Scientist: The target is the phosphoribosylformylglycinamidine synthase subunit PurS from Thermotogae: MKIYRFEALITLKNGILDPQGAATQKVLKRLNYKIDNVRFGKLITFDLEAENEEDAKKIAEEITYNSLINPVLENYELKLLETRELEK

The starting antibody Fv, with heavy (HC) and light (LC) chains each numbered sequentially, is: VH: QVQLQQPGAELVRPGASVKLSCKASGYSFTAYSINWFKQRPDQGLEWIGRIFPLYDNTHYNQKFKDKAILTVDRSSSTAYMQLSSLTSEDSAVYYCTRLEYINGGGRYFDYWGQGTSVTVSS VL: DVVMTQTPLSLPVSLGDQASISCRSSQTYLYGNAGIDVHWYLQKPGQSPKLLIYKNSNRASGVPDRFSGSGSGTDFTLKISRVEAEDLGVYFCSQDLQDPLTFGGGTKLEIK

Colleague: All structures and binding outcomes here are model predictions, not measurements.

Scientist: The first candidate is HC L54M+Y101H. HC L54 rests on target I59, while HC Y101 lies against target E61, E62 and Y65 and hydrogen-bonds to E62 and N66. What happens?

Colleague: Predicted binding is sharply reduced, with no reliable placement of the antibody. Histidine may be too short to reproduce tyrosine's bonds, though either swap could be responsible.

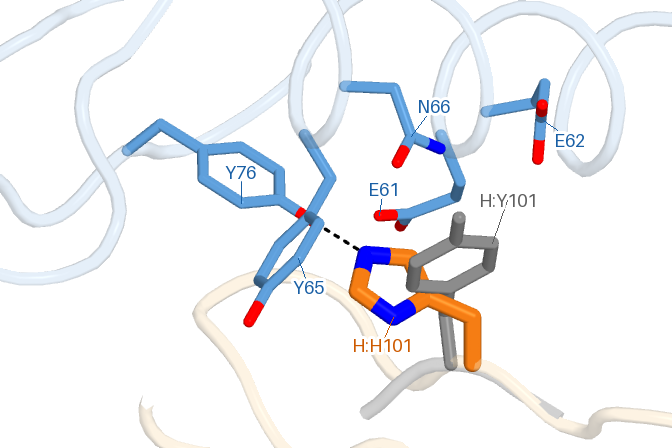
HC Y101H is shown with the old side chain gray, the new one orange, and target E61, E62, Y65 and N66 blue. The close-ups each come from a single predicted structure, whose polar contacts are dashed; the text counts only contacts that most of the models share.

Scientist: And HC R50T+Y101R with LC A34T? Besides that tyrosine's contacts, HC R50 hydrogen-bonds to target N66, and LC A34 grazes target N14.

Colleague: This is predicted to be very damaging, and no dependable arrangement emerges. Replacing both partners of target N66 may be the reason.

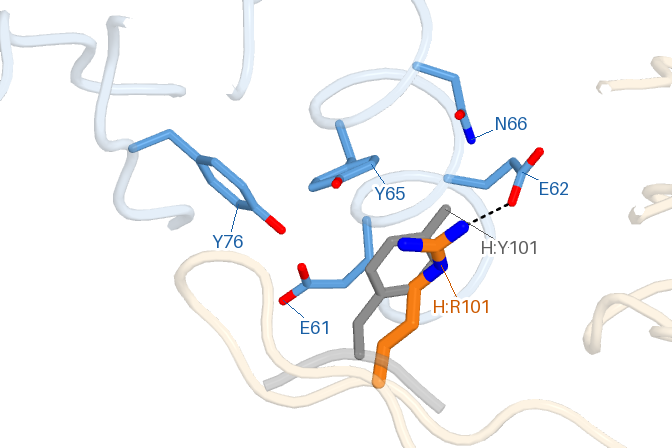
HC Y101R appears with target E61, E62, Y65 and N66.

Scientist: What about HC F109L, at a position without lasting target contact?

Colleague: Predicted binding is improved, making this the incumbent. The leucine also stays off the target, but HC S33 gains a hydrogen bond to target E62, and target Y65 trades its bonds with HC R107 and the LC D96 backbone for one with the LC L97 backbone. The smaller side chain may let the loops settle differently.

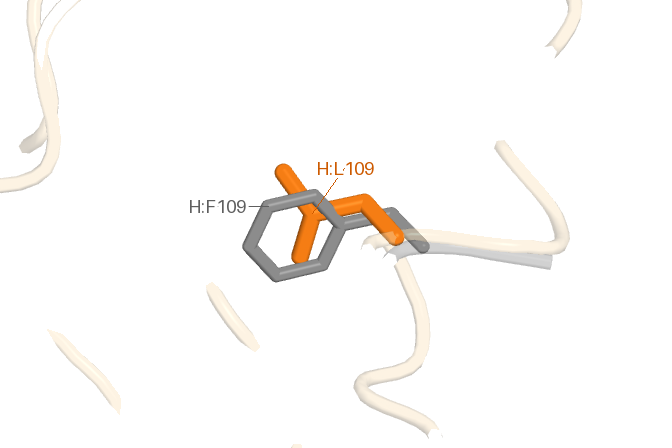
HC F109L has no target residue close enough to draw.

Scientist: Next is HC A31V+Y55R. HC A31 sits against target D55 and K58, and HC Y55 against target I59.

Colleague: The pair is predicted to be tolerated, without benefit, so the incumbent stays. Valine adds contact with target I59, but the arginine makes no stable contact and HC F52 leaves that isoleucine. Gains and losses may cancel.

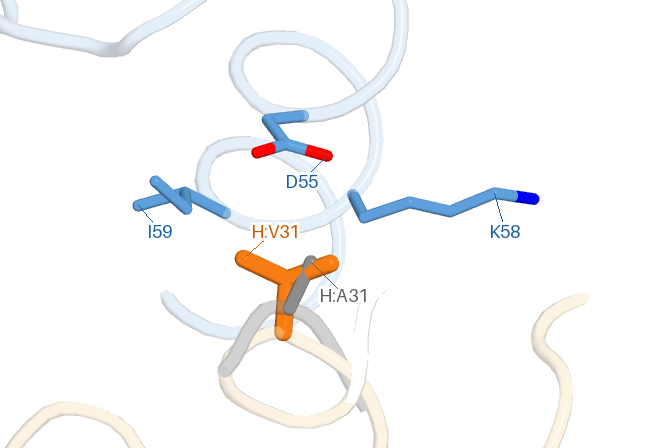
HC A31V is drawn with target D55, K58 and I59.

Scientist: How does HC G105L+R107I fare? The glycine brushes target Y65 and Y76, and the arginine leans on target Y65.

Colleague: It is far less likely to bind, by the model, which finds no convincing complex. This loop, CDR-H3, may need glycine's flexibility or arginine's reach.

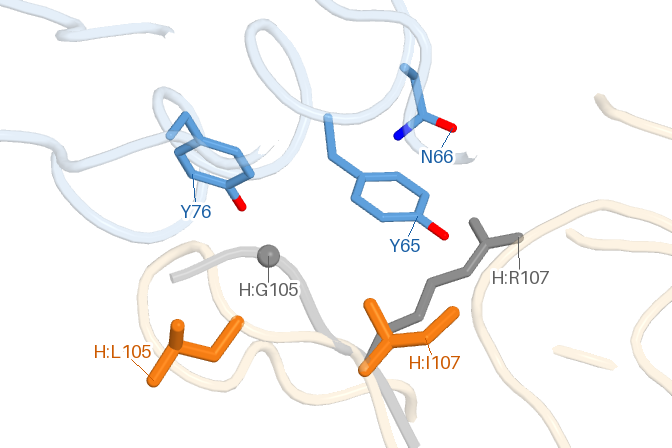
HC G105L+R107I appears with target Y65, N66 and Y76.

Scientist: What of HC Y101N alone, replacing the tyrosine bonded to target E62 and N66?

Colleague: It is predicted to destabilize the complex greatly, leaving the new contacts uncertain. Asparagine can hydrogen-bond, but probably lacks the length and broad ring needed against this target helix.

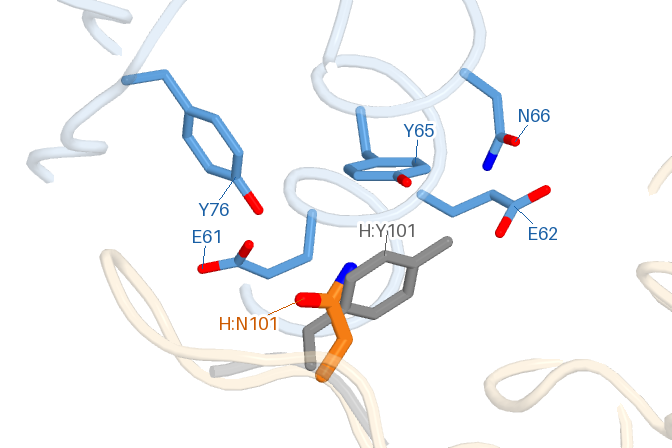
HC Y101N is shown with target E61, E62, Y65 and N66.

Scientist: Consider HC S28N+Y32K with LC D96P. HC S28 hydrogen-bonds to target D55, HC Y32 lies against target K58, and LC D96 skims target Y65.

Colleague: Predicted binding is greatly reduced. Asparagine keeps the bond and adds packing, and proline still skims target Y65, but the new lysine hardly reaches target K58. Like charges may repel there, or proline may strain its loop.

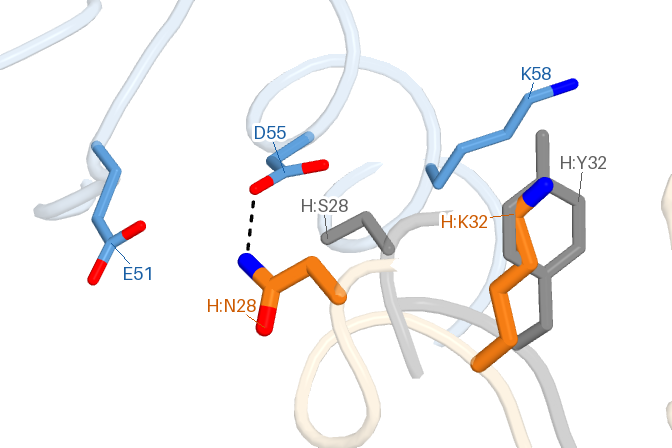
HC S28N+Y32K appears with target E51, D55 and K58.

Scientist: And HC N103S with LC Y29H? The asparagine grazes target E61, and the tyrosine rests on target V72.

Colleague: This is predicted to be advantageous and becomes the incumbent. Histidine keeps the contact with target V72, serine has no stable partner, and HC S33 loses its bond to target E62. These contacts don't explain the gain.

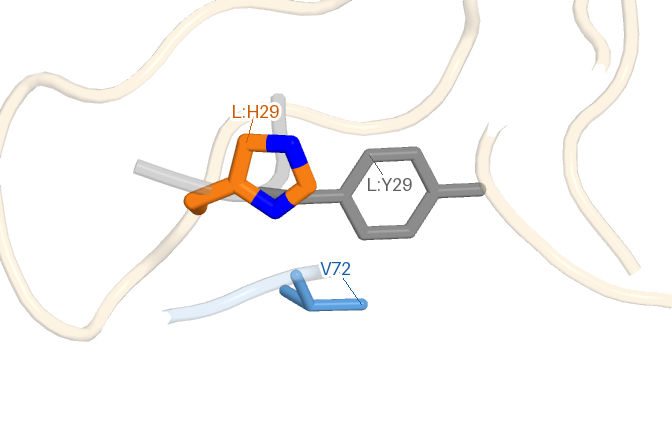
LC Y29H is drawn with target V72.

Scientist: What about HC A31P+Y101R? The alanine touches target D55 and K58, and the tyrosine spans target E61, E62, Y65 and N66.

Colleague: The candidate is much less likely to bind, by the model. Arginine touches target E61, forms a salt bridge with E62 and bonds through its backbone to K58, but loses Y65 and N66. Proline keeps only target D55. HC G105 gains a backbone bond to target Y76, while LC contacts with target K13, L17 and V72 disappear. Complementary charge apparently cannot replace the ring.

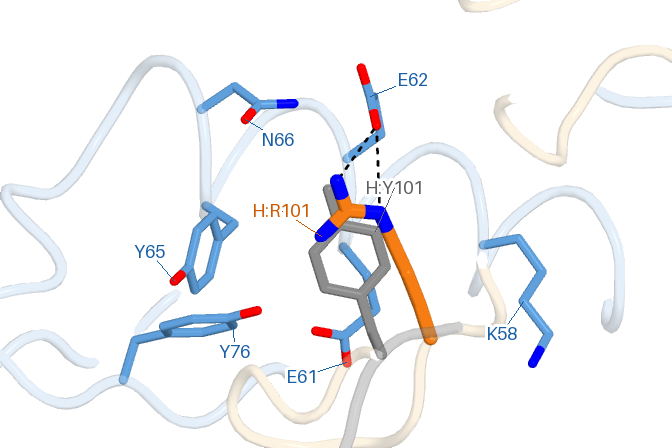
HC Y101R appears with target K58, E61, E62, Y65 and N66.

Scientist: Next is HC F52W+R107K. The phenylalanine covers target I59 and E62, and the arginine lies on target Y65.

Colleague: The pair is predicted to be severely damaging, with no trustworthy binding geometry. Both swaps are conservative, but tryptophan may crowd the helix, and lysine lacks arginine's flat end for stacking on rings.

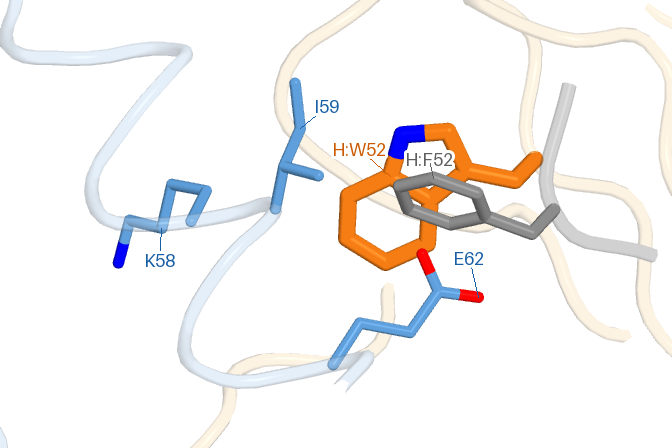
HC F52W is shown with target K58, I59 and E62.

Scientist: And HC F52G with LC Y31E? Besides that phenylalanine's contacts, LC Y31 touches target I16 and L73 and shares a backbone-to-backbone hydrogen bond with target L17.

Colleague: Predicted binding is reduced. Neither new residue holds the target, and the antibody shifts. HC T30, Y55 and N57 gain hydrogen bonds, but HC Y101 loses its bond to target E62, and LC contacts with target K13 and V72 go. The two rings probably help set the antibody's position.

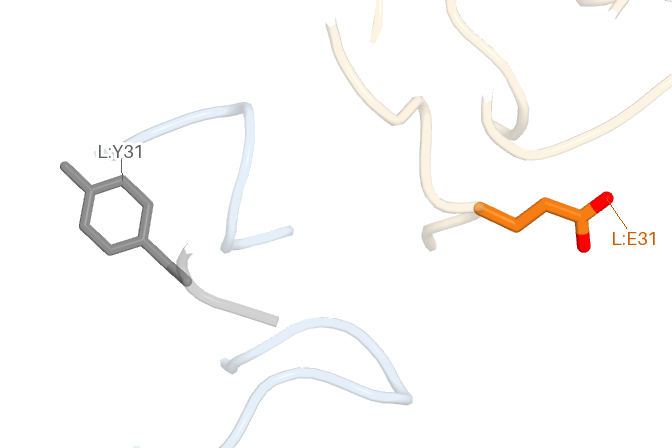
LC Y31E is shown with the old binder overlaid on the new pose and no target residue near enough to draw.

Scientist: How about HC A31P with LC H29Y+D96F? The alanine meets target D55 and K58, the histidine meets target V72, and the aspartate's backbone currently bonds to target Y65.

Colleague: These swaps are predicted to stabilize the complex, giving a new incumbent. Proline and tyrosine keep their predecessors' contacts, phenylalanine only brushes target Y65, and HC S33 regains its bond to target E62. Proline may stiffen its loop usefully, but no swap can be credited alone.

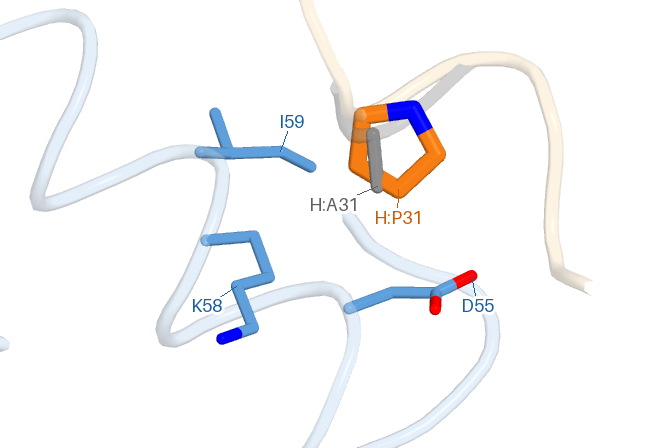
HC A31P appears with target D55, K58 and I59.

Scientist: What does LC L97S+Q98A do? Both original residues touch target V72, and the leucine also meets target P71 and bonds through its backbone to target Y65.

Colleague: Predicted binding is steeply reduced. Serine keeps the backbone bond but loses the packing, and alanine scarcely reaches target V72. LC G35 gains a backbone bond to target K13, while HC P31 leaves target D55. Uncovering the nonpolar patch at target P71 and V72 is the likely cost.

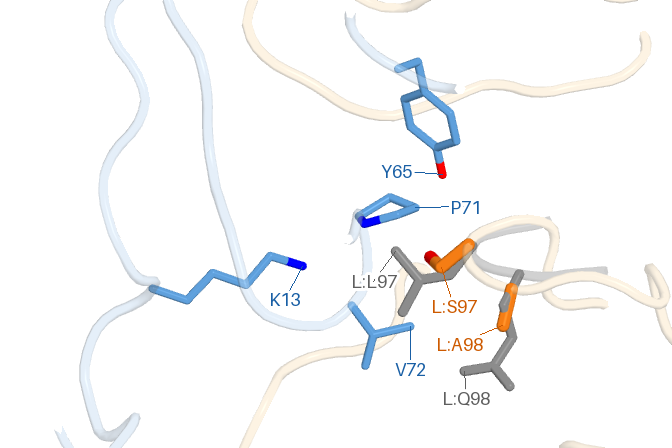
LC L97S+Q98A is drawn with target K13, Y65, P71 and V72.

Scientist: And HC S28K+I102H with LC G32S? The serine bonds to target D55, the isoleucine skims target E61 and Y76, and the glycine grazes target G15.

Colleague: This is predicted to be damaging. Lysine forms salt bridges with target E51 and D55, but the other new residues lack stable contacts, and HC P31, LC Y29 and LC A34 lose packing. Exposed salt bridges may not repay those losses.

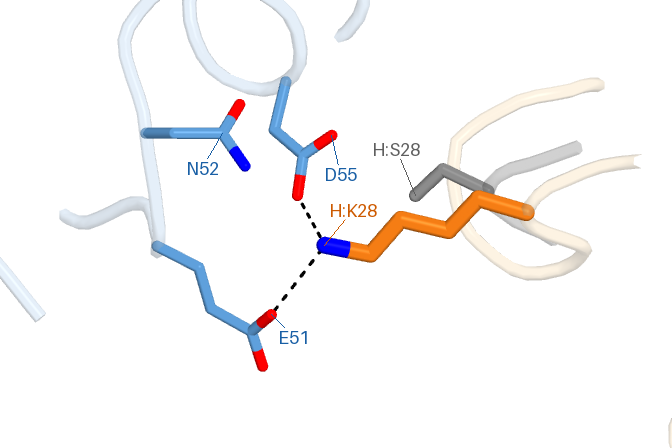
HC S28K appears with target E51, N52 and D55.

Scientist: Consider HC L54Y with LC L97H. The former leucine rests on target I59, the latter on target P71 and V72.

Colleague: That is less likely to bind, by the model. Tyrosine keeps target I59 and bonds to the target E49 backbone. Histidine retains the backbone bond to target Y65 and bonds to the target P71 backbone, but gives up leucine's packing, which may matter more.

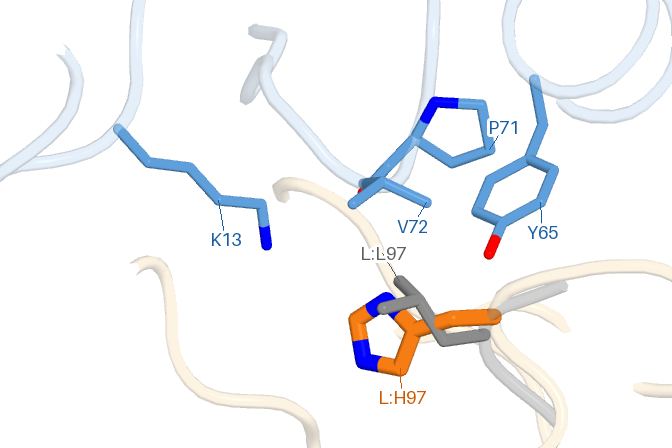
LC L97H is shown with target K13, Y65, P71 and V72.

Scientist: What about LC A34V, where alanine touches target I16?

Colleague: Predicted binding is essentially unchanged, so the incumbent remains. Valine reaches target K13, G15 and I16, and LC Y31 also picks up target I16. Extra contact with this loop apparently adds little.

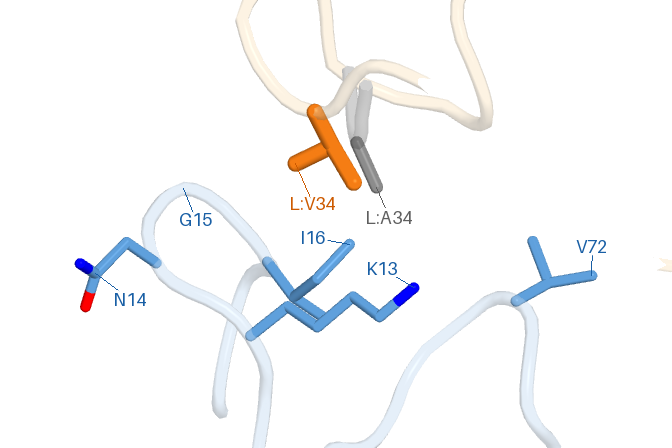
LC A34V appears with target K13, G15 and I16.

Scientist: Which design is best overall?

Colleague: The one carrying HC A31P+N103S+F109L and LC D96F, with predicted binding greatly improved over the start: VH: QVQLQQPGAELVRPGASVKLSCKASGYSFTPYSINWFKQRPDQGLEWIGRIFPLYDNTHYNQKFKDKAILTVDRSSSTAYMQLSSLTSEDSAVYYCTRLEYISGGGRYLDYWGQGTSVTVSS VL: DVVMTQTPLSLPVSLGDQASISCRSSQTYLYGNAGIDVHWYLQKPGQSPKLLIYKNSNRASGVPDRFSGSGSGTDFTLKISRVEAEDLGVYFCSQFLQDPLTFGGGTKLEIK

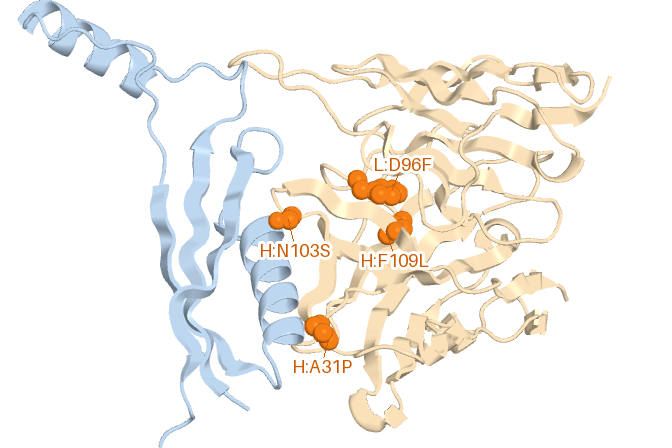
The final complex shows the target in pale blue, the binder in pale orange, and side chains differing from the start as orange spheres.

Scientist: So what does this target want?

Colleague: The predictions most clearly favor tyrosine at HC 101, lying along the target helix and bonding to E62 and N66. Mostly from combined swaps, they also favor rings at HC Y32, HC F52 and LC Y31, arginines at HC 50 and 107, and LC L97 and Q98 covering the patch at target P71 and V72. Leucine suits HC 109, away from the interface, while HC 31 and LC 34 accept small nonpolar alternatives. They argue against shortening or charging HC Y101, and against trading close packing for extra hydrogen bonds or salt bridges.